Side-chain substitutions in a minibinder against a Bacteroidota metalloprotease

A protein surface that mixes hydrocarbon with charge poses a chemical problem: a partner must displace water from the nonpolar groups without burying the charged ones unpaired. The target here, a metalloprotease from Bacteroidota, presents such a surface on a helix, where valine, leucine and isoleucine lie among arginines and lysine.

Target sequence: MKKHIFLSLFLLCVTYSLTFSQNGLFHRYTDSTLLVRDANVVRLKYQIRIAQKLGNILPKAKAILNTSPYLVYWDHELSTINLPLWAQVIEPQKAFFTELNKSKSKGEEMFGLFFNGFYIIHELGHGTDAYLTKKANRKYLDFYEGEYLANQIAIAYWQEAGYEKELQKCYQYALKFTKQLPNPVPKGEDPLKFFNTNYDELSKDPFKYGYYQFKQFVEIYENRKTLHLDDLLK

Starting minibinder, 72 residues: MLRIKNSLDENGLYKIRVETPDGSLELLVEILEEEGKPPKEKVTSKAETPDHQAFINFIVDNLKEIYGVKDE

Predicted complex (target, then binder):
């Protein structure tokens, strides 16, 4: 009798561990319905948090599944965060993650961390920037500064929300790749001007675009102690 | 300043709590998902102003949509 009770408790613990590790923010999702639901809960929590600073008016937003061809982006006209499911990612894009990491498991981990986690708020950050710009009737940020602000918002929000361990993992990947990847800026050119002038082409080259994104992430993360979400919502 | 806390327990019960420090806005939404059953929700709230009530309604309506809770 006591052996059977003990064995049942052991099996329950093992079962919980396996179930708990399959789906969740910053992990590679296998369930599209759960991904979309979790992303919209995050979106709602973000909107509630932004309302704290901005008052009653909340930016429109909704998360949807839309894997190809961009994996993740903010659609300004529809006010949607477009998110990817790994199973729907085309093979050349899957190969990018696994070959870049020289490991299938690390490639899938990187995908989960950024594309089913960090970038949810990054894309919401673009929506927030557009809202604030319109409400204040201010000049739009250039492409470089717009990406920088979106990354600042994402790191500020995620750390405030208690995802510091997940951010640290993102940082380890970002730091590794900024050290491994060649600087995409042609010799003698200004990096910010090059990005702003060539944004459309850079956004289609994952190595060059990734270099810029991860370089921004590294800079912001290393200074995160002075980074506060309210300061970004002016 | 709003205080926002949420949790999901082992039985599938989601809770989100939103409140002002002075108690002028208080919201607790509980949503239970059990396999094979429609989602169930319970809302406990206090709003001292129409603006607070509108904010609560926004949160509740979004959670109902997200979780597929049908009105009774």
């Amino acid at each position: 009798m006591k052996k059977h009770i003990f064995l049942s408790l052991f099996l329950l613990c093992v079962t919980y561990s396996l179930t708990f590790s399959q789906n969740g923010l910053f992990h590679r999702y296998t369930d599209s319905t759960l991904l979309v639901r979790d992303a919209n809960v995050v979106r709602l929590k973000y909107q509630i948090r932004i309302a704290q600073k901005l008052g009653n008016i909340l930016p429109k937003a909704k998360a949807i599944l839309n894997t190809s061809p961009y994996l993740v982006y903010w659609d300004h006209e529809l006010s949607t965060i477009n998110l990817p499911l790994w199973a729907q990612v085309i093979e050349p894009q899957k190969a990018f993650f696994t070959e870049l990491n020289k490991s299938k498991s690390k490639g899938e981990e990187m995908f989960g961390l950024f594309f089913n986690g960090f970038y949810i708020i990054h894309e919401l950050g673009h929506g927030t920037d557009a809202y604030l710009t319109k409400k204040a009737n201010r000049k739009y940020l250039d492409f470089y500064e717009g990406e920088y602000l979106a990354n600042q918002i994402a790191i500020a929000y995620w750390q405030e929300a208690g995802y510091e361990k997940e951010l640290q993992k993102c940082y380890q990947y970002a730091l590794k790749f900024t050290k491994q990847l060649p600087n995409p800026v042609p010799k003698g050119e200004d990096p910010l001007k090059f990005f702003n002038t060539n944004y459309d082409e850079l956004s289609k080259d994952p190595f060059k675009y990734g270099y810029y994104q991860f370089k921004q992430f590294v800079e912001i993360y290393e200074n995160r102690k002075t980074l506060h979400l309210d300061d970004l919502l002016k | 300043m709003l205080r926002i806390k949420n949790s999901l327990d082992e039985n599938g019960l989601y809770k989100i709590r939103v409140e002002t420090p002075d108690g002028s806005l208080e919201l607790l939404v509980e949503i239970l998902e059990e396999e094979g059953k429609p989602p169930k929700e319970k809302v406990t709230s206090k709003a001292e102003t129409p603006d607070h009530q509108a904010f609560i309604n926004f949160i509740v309506d979004n959670l109902k949509e997200i979780y597929g809770v049908k009105d009774e």

All structures and binding effects described here come from prediction rather than measurement. Each step makes one or more substitutions in the binder's parent sequence, meaning the best design so far, and compares the variant with it.

Step 1. Swap in L2F+I59L+Y67N and the design ends up a far weaker predicted binder. In the parent sequence, loop residue L2 lies against target Q52, while helix residues I59 and Y67 cover target I48 and target R37 and V41, respectively. The variant cannot be placed reliably on the target. Losing the ring at 67 is a plausible cause, but the three effects cannot be separated.

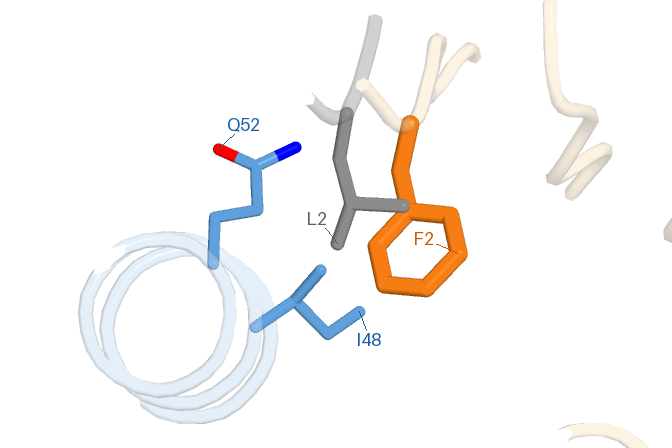
L2F near target I48 and Q52, with the old side chain gray, the new one orange and target residues blue. Only one of the repeated predictions is pictured each time, with dashes for its possible hydrogen bonds; the text follows the consensus of the predictions, so the two can differ.

Step 2. V18W+I66N greatly weakens predicted binding. Binder V18, on the second strand, has no stable target contact, whereas helix residue I66 nestles among target R37, N40, V41 and L44. No dependable complex emerges. A polar amide may suit that niche poorly, or tryptophan may disturb the binder's fold.

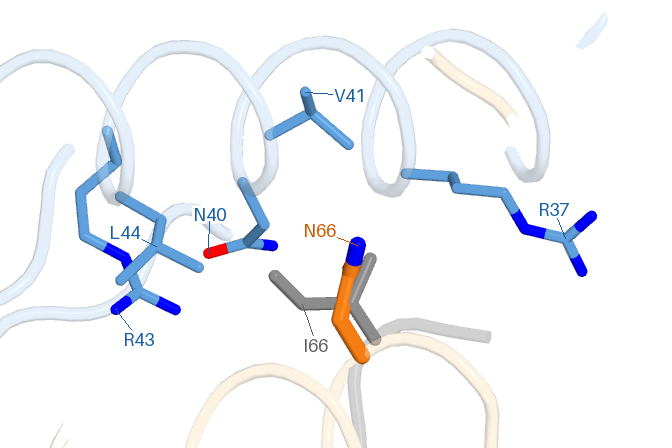
I66N with target R37, N40, V41, R43 and L44.

Step 3. After L2A+I4V+I66Q, the computed affinity is much lower. Two substitutions shorten side chains that meet target Q52 and I48, and the third again puts an amide at 66. The binding arrangement is uncertain, so lost nonpolar packing is only an inference.

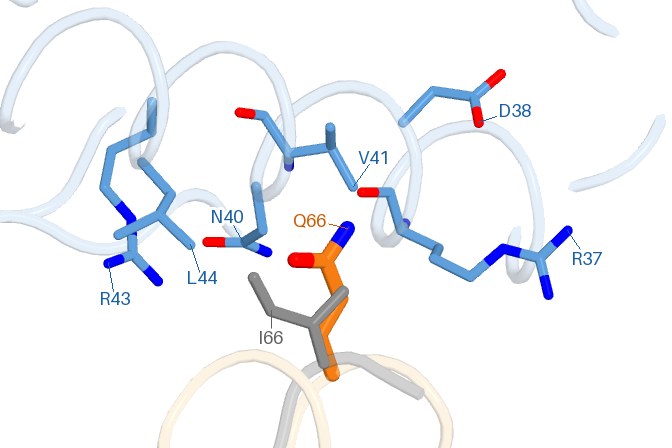
I66Q, overlaid on the earlier design's pose, near target R37, N40, V41 and L44.

Step 4. Introducing I4T+N62Q leaves the predicted affinity essentially unchanged. On the first strand, threonine only grazes target I48, which isoleucine packed against. On the helix, glutamine preserves asparagine's hydrogen bond to target R43 and its contact with target L44, although binder F58 loses touch with L44. The parent sequence is kept.

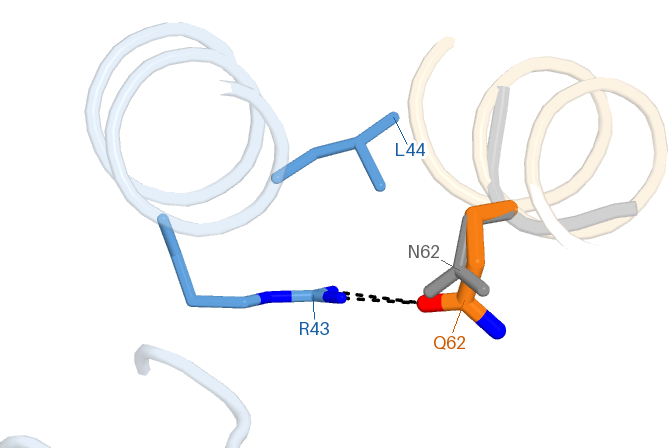
N62Q beside target R43 and L44.

Step 5. In silico, I4L+E33L+Y67F should raise affinity substantially. Leucine at 4 reaches target K45 as well as I48. On the third strand, L33 gives up glutamate's salt bridge to target R37, while F67 still covers target R37 and V41 without tyrosine's hydroxyl. Broader packing and easier removal of water may explain the gain, though no single substitution can claim it. All three enter the parent sequence.

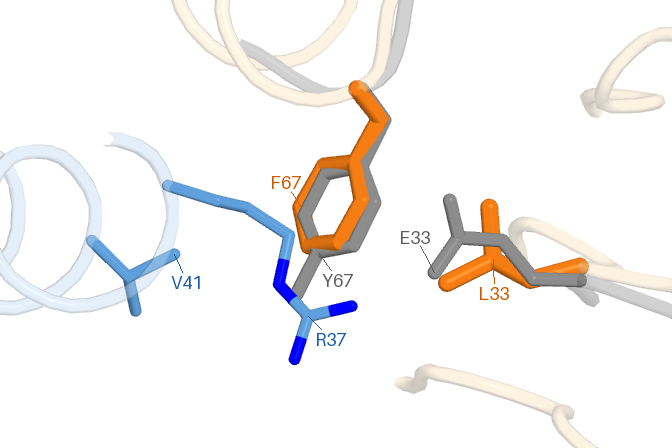
Y67F and E33L with target R37 and V41.

Step 6. Swap in D51K and the design is predicted to bind much like the parent sequence. Either side chain at this helix position only brushes target N56, which may be why reversing the charge matters so little. D51 stays.

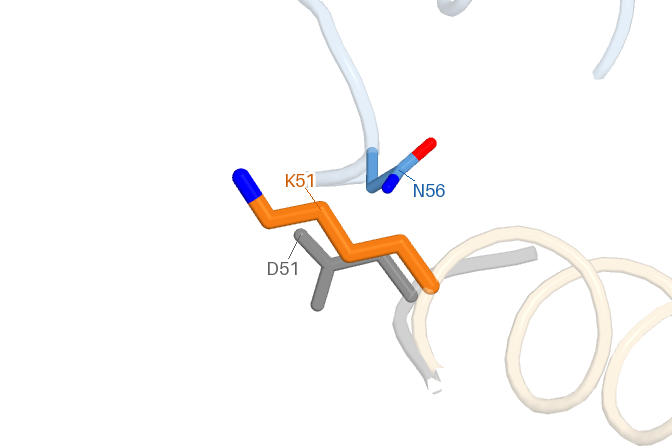
D51K beside target N56.

Step 7. I16M improves modelled binding. Isoleucine on the second strand lightly touches target I48 alone, whereas methionine makes similarly faint contact with target L44, K45 and I48. Its longer, flexible chain probably fills the space against the target helix better. M16 is carried forward.

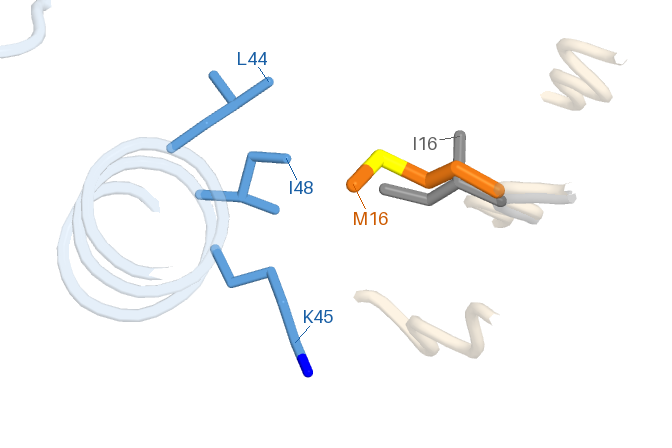
I16M with target L44, K45 and I48.

Step 8. After N6L+D51S+F55Q, the expected affinity is far lower. On the first strand, L6 still rests against target K45 but cannot make asparagine's hydrogen bond to it. On the helix, Q55 loses phenylalanine's packing with target I48 and A51, and S51 has no lasting contact. A new contact between binder L2 and target I48 apparently fails to compensate.

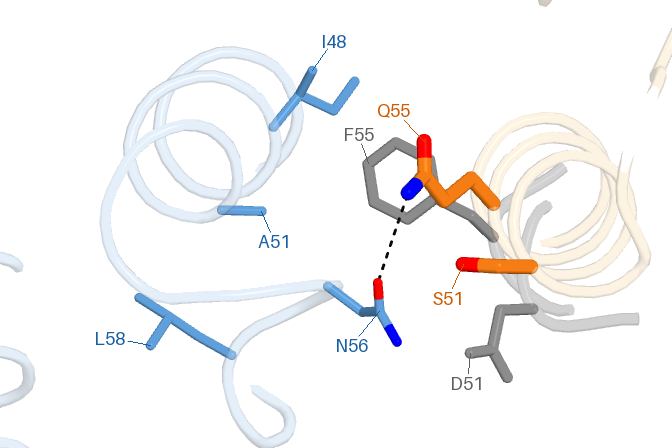
F55Q and D51S near target I48, A51, N56 and L58.

Step 9. Introducing M16E+F55Y+I66W sharply decreases the predicted affinity. Judging from the parent sequence, it brings a charge near target L44 and I48, a hydroxyl near target A51, and a bulky ring into the niche beside target V41. Crowding or buried polarity could be responsible, but there is no trustworthy model of the complex to decide between them.

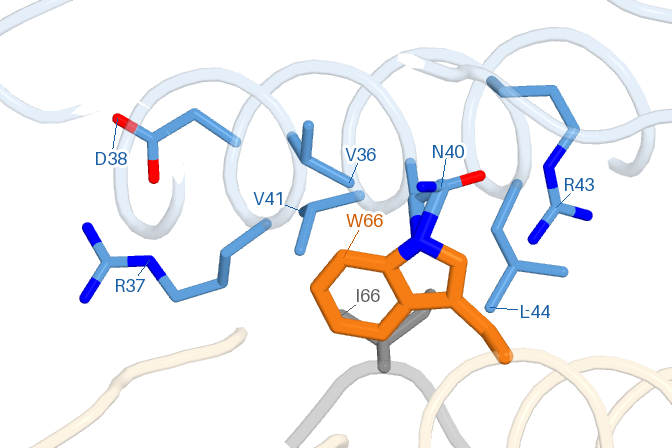
I66W among target R37, N40, V41, R43 and L44.

Step 10. In silico, M16R+K70E should lower affinity greatly. Arginine skims target V41 and K45, giving up methionine's light contacts with target L44 and I48. Loop position 70 has no steady contact before or after. A positive charge beside target K45 is thus the likelier cause, although it is not tested alone.

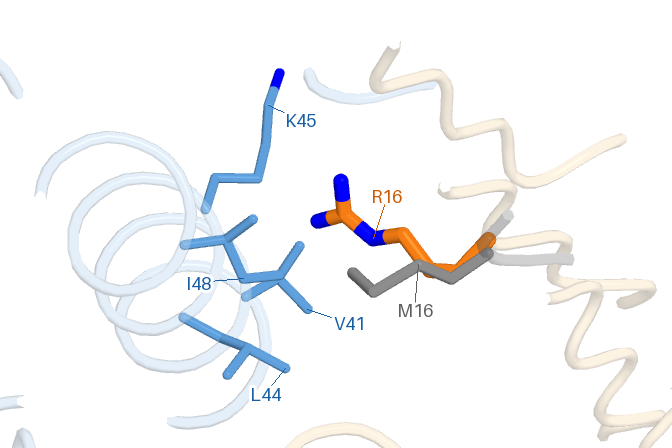
M16R with target V41, L44, K45 and I48.

Step 11. Swap in F55D and the design ends up a weaker binder in the prediction. Packing against target I48 and A51 disappears, leaving a glancing contact with target I57. A carboxylate, which is costly to strip of water, presumably suits this nonpolar patch poorly.

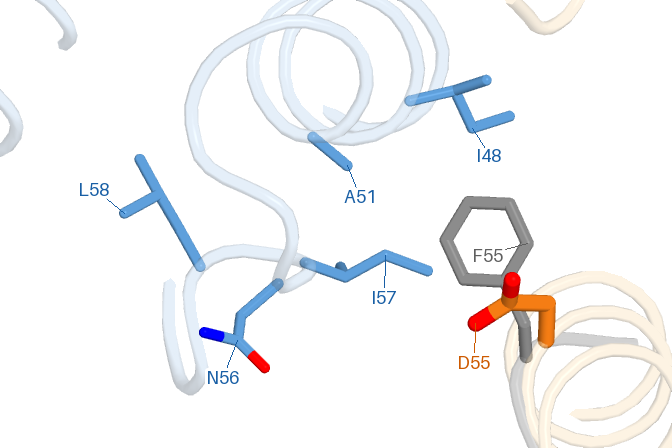
F55D near target I48, A51 and I57.

Step 12. L2I+N6D improves predicted binding. Binder I2 retains both the packing and the backbone hydrogen bond with target Q52. Aspartate at 6 turns the hydrogen bond with target K45 into a salt bridge, and binder M16 now settles against that lysine too. The charge pair is the more evident explanation, but the substitutions arrive together, and both join the parent sequence.

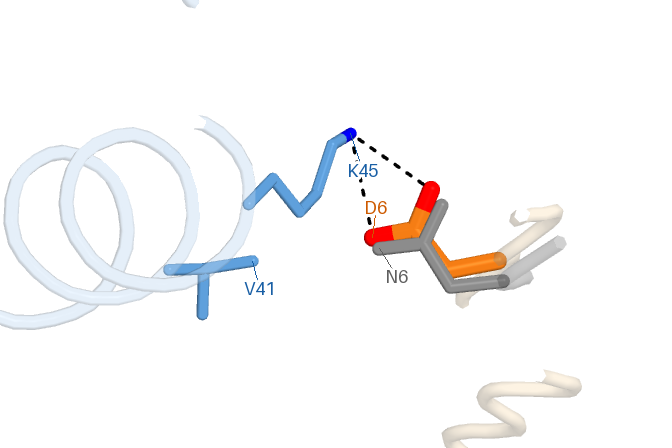
N6D with target V41 and K45.

Step 13. After D6A, the modelled affinity is lower. Alanine loses the salt bridge and scarcely reaches target K45. This single substitution supports a contribution from the aspartate, whether through charge, packing or both, and D6 stays.

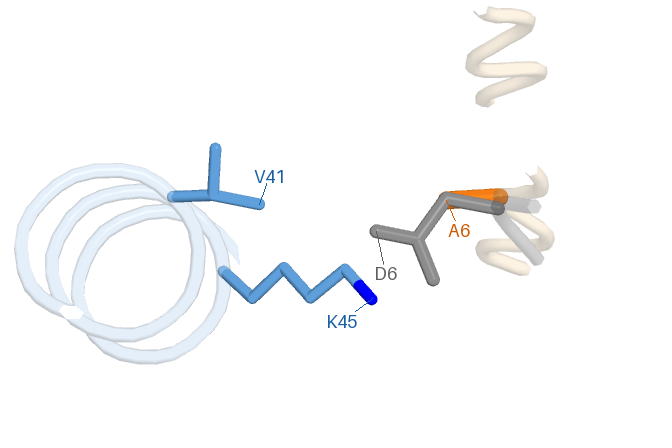
D6A with target V41 and K45.

Step 14. Introducing L4W decreases the computed affinity. Tryptophan contacts target K45 and I48 as leucine does, while binder M16 gains packing with target I48 and binder F58 with target Q47. The contacts do not explain the loss, though the large ring may fit with some strain.

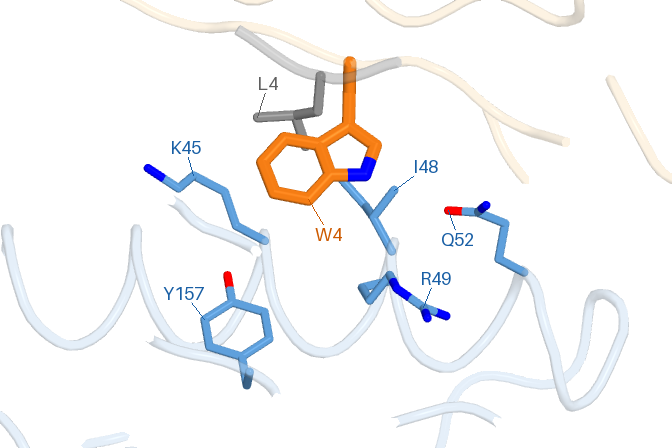
L4W among target K45, I48, R49, Q52 and Y157.

Step 15. In silico, I2H+F67D should lower affinity markedly. It replaces the nonpolar side chains lying against target Q52 and against target R37 and V41, and the variant finds no reliable placement. As in step 1, a small polar residue at 67 may leave target V41 poorly covered, but position 2 changes in both cases.

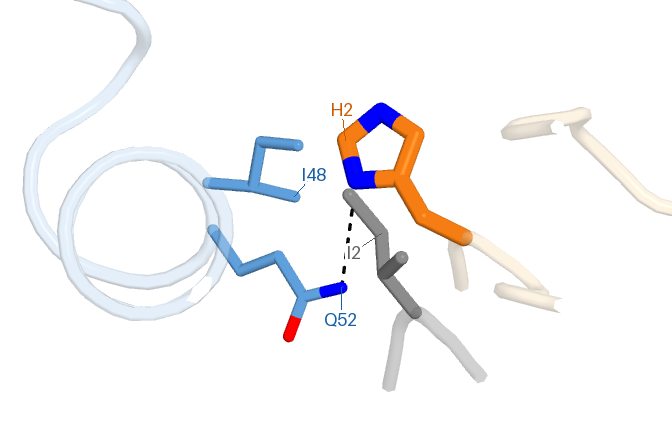
I2H near target I48 and Q52.

Step 16. Swap in L33H+F58E+E65D and the design is expected to bind about as well as the parent sequence. H33 loses a marginal contact with target R37. On the binder helix, position 58 shifts from target L44 to target L58, and the shorter D65 gives up a salt bridge to target K62. Elsewhere, binder M16 moves from target K45 to I48, and binder Y14 and F55 pick up target V41 and N56, respectively. Gains may offset losses, and the variant is not adopted.

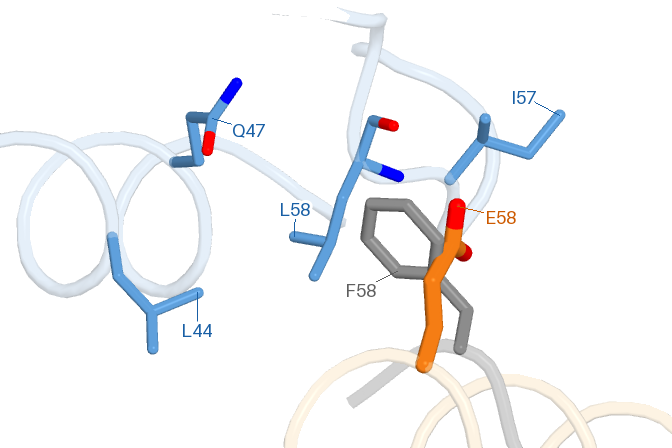
F58E with target L44, Q47, I57 and L58.

Step 17. F55L has no appreciable effect on predicted binding. Leucine lacks the ring's steady contacts with target I48 and A51, so contacts alone do not account for the result. Set beside F55D, it suggests that nonpolar character matters more here than the ring itself. F55 is retained.

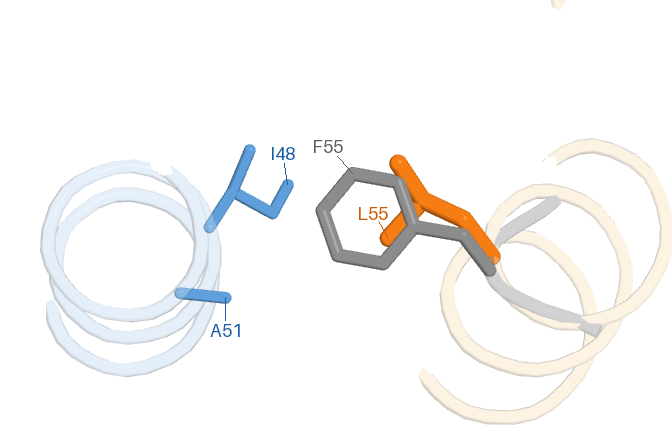
F55L beside target I48 and A51.

Step 18. After N62D, the predicted affinity is about the same. The hydrogen bond to target R43 becomes a salt bridge, contact with target L44 persists, and binder Y14 gains contact with target V41. The charge pair may only repay the cost of shedding water. The parent sequence keeps N62.

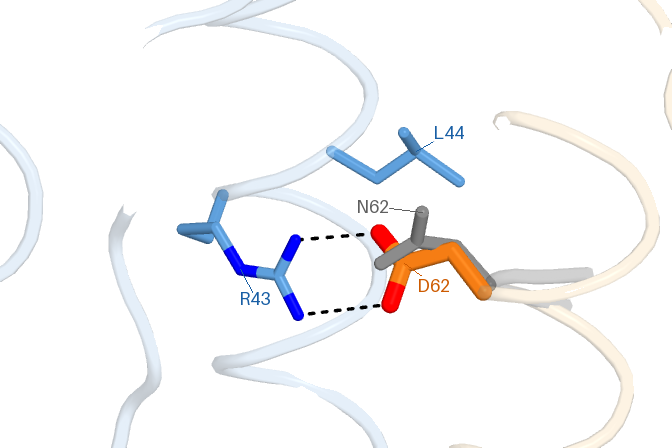
N62D beside target R43 and L44.

The best design overall is the parent sequence from step 12. It carries L2I+I4L+N6D+I16M+E33L+Y67F, has a confidently modelled interface, and is predicted to bind far better than the starting design.

Final sequence: MIRLKDSLDENGLYKMRVETPDGSLELLVEILLEEGKPPKEKVTSKAETPDHQAFINFIVDNLKEIFGVKDE

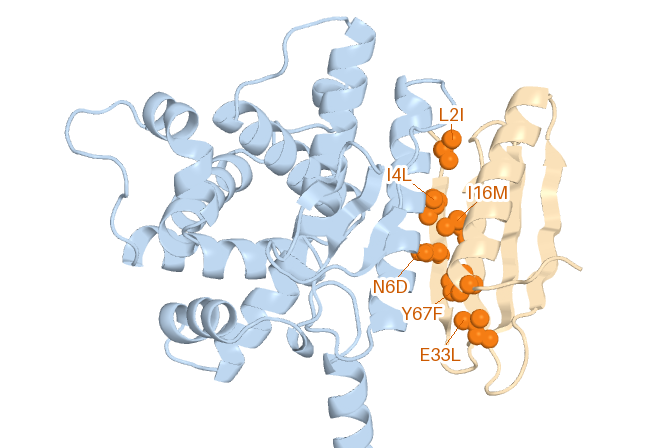
The whole final complex, with the target pale blue, the binder pale orange and side chains that differ from the start as orange spheres.

Against this target, the predictions favor a nonpolar cover over target V41, L44 and I48. The binder helix supplies most of it through I59, L63, I66 and F67, with phenylalanine or leucine acceptable at 55. The strands add leucine at 4 and flexible methionine at 16, while loop residue I2 holds target Q52 by packing and a backbone hydrogen bond. Among charge pairs, the best supported is aspartate at 6 with target K45. Binder position 62 accepts an amide or a carboxylate facing target R43, and positions 33, 51, 58 and 65 appear tolerant.

The predictions disfavor tryptophan at 4, alanine at 6 and aspartate at 55. On the less direct evidence of combined substitutions, they also argue against a charge at 16, an amide or bulky ring at 66, and a small polar residue at 67.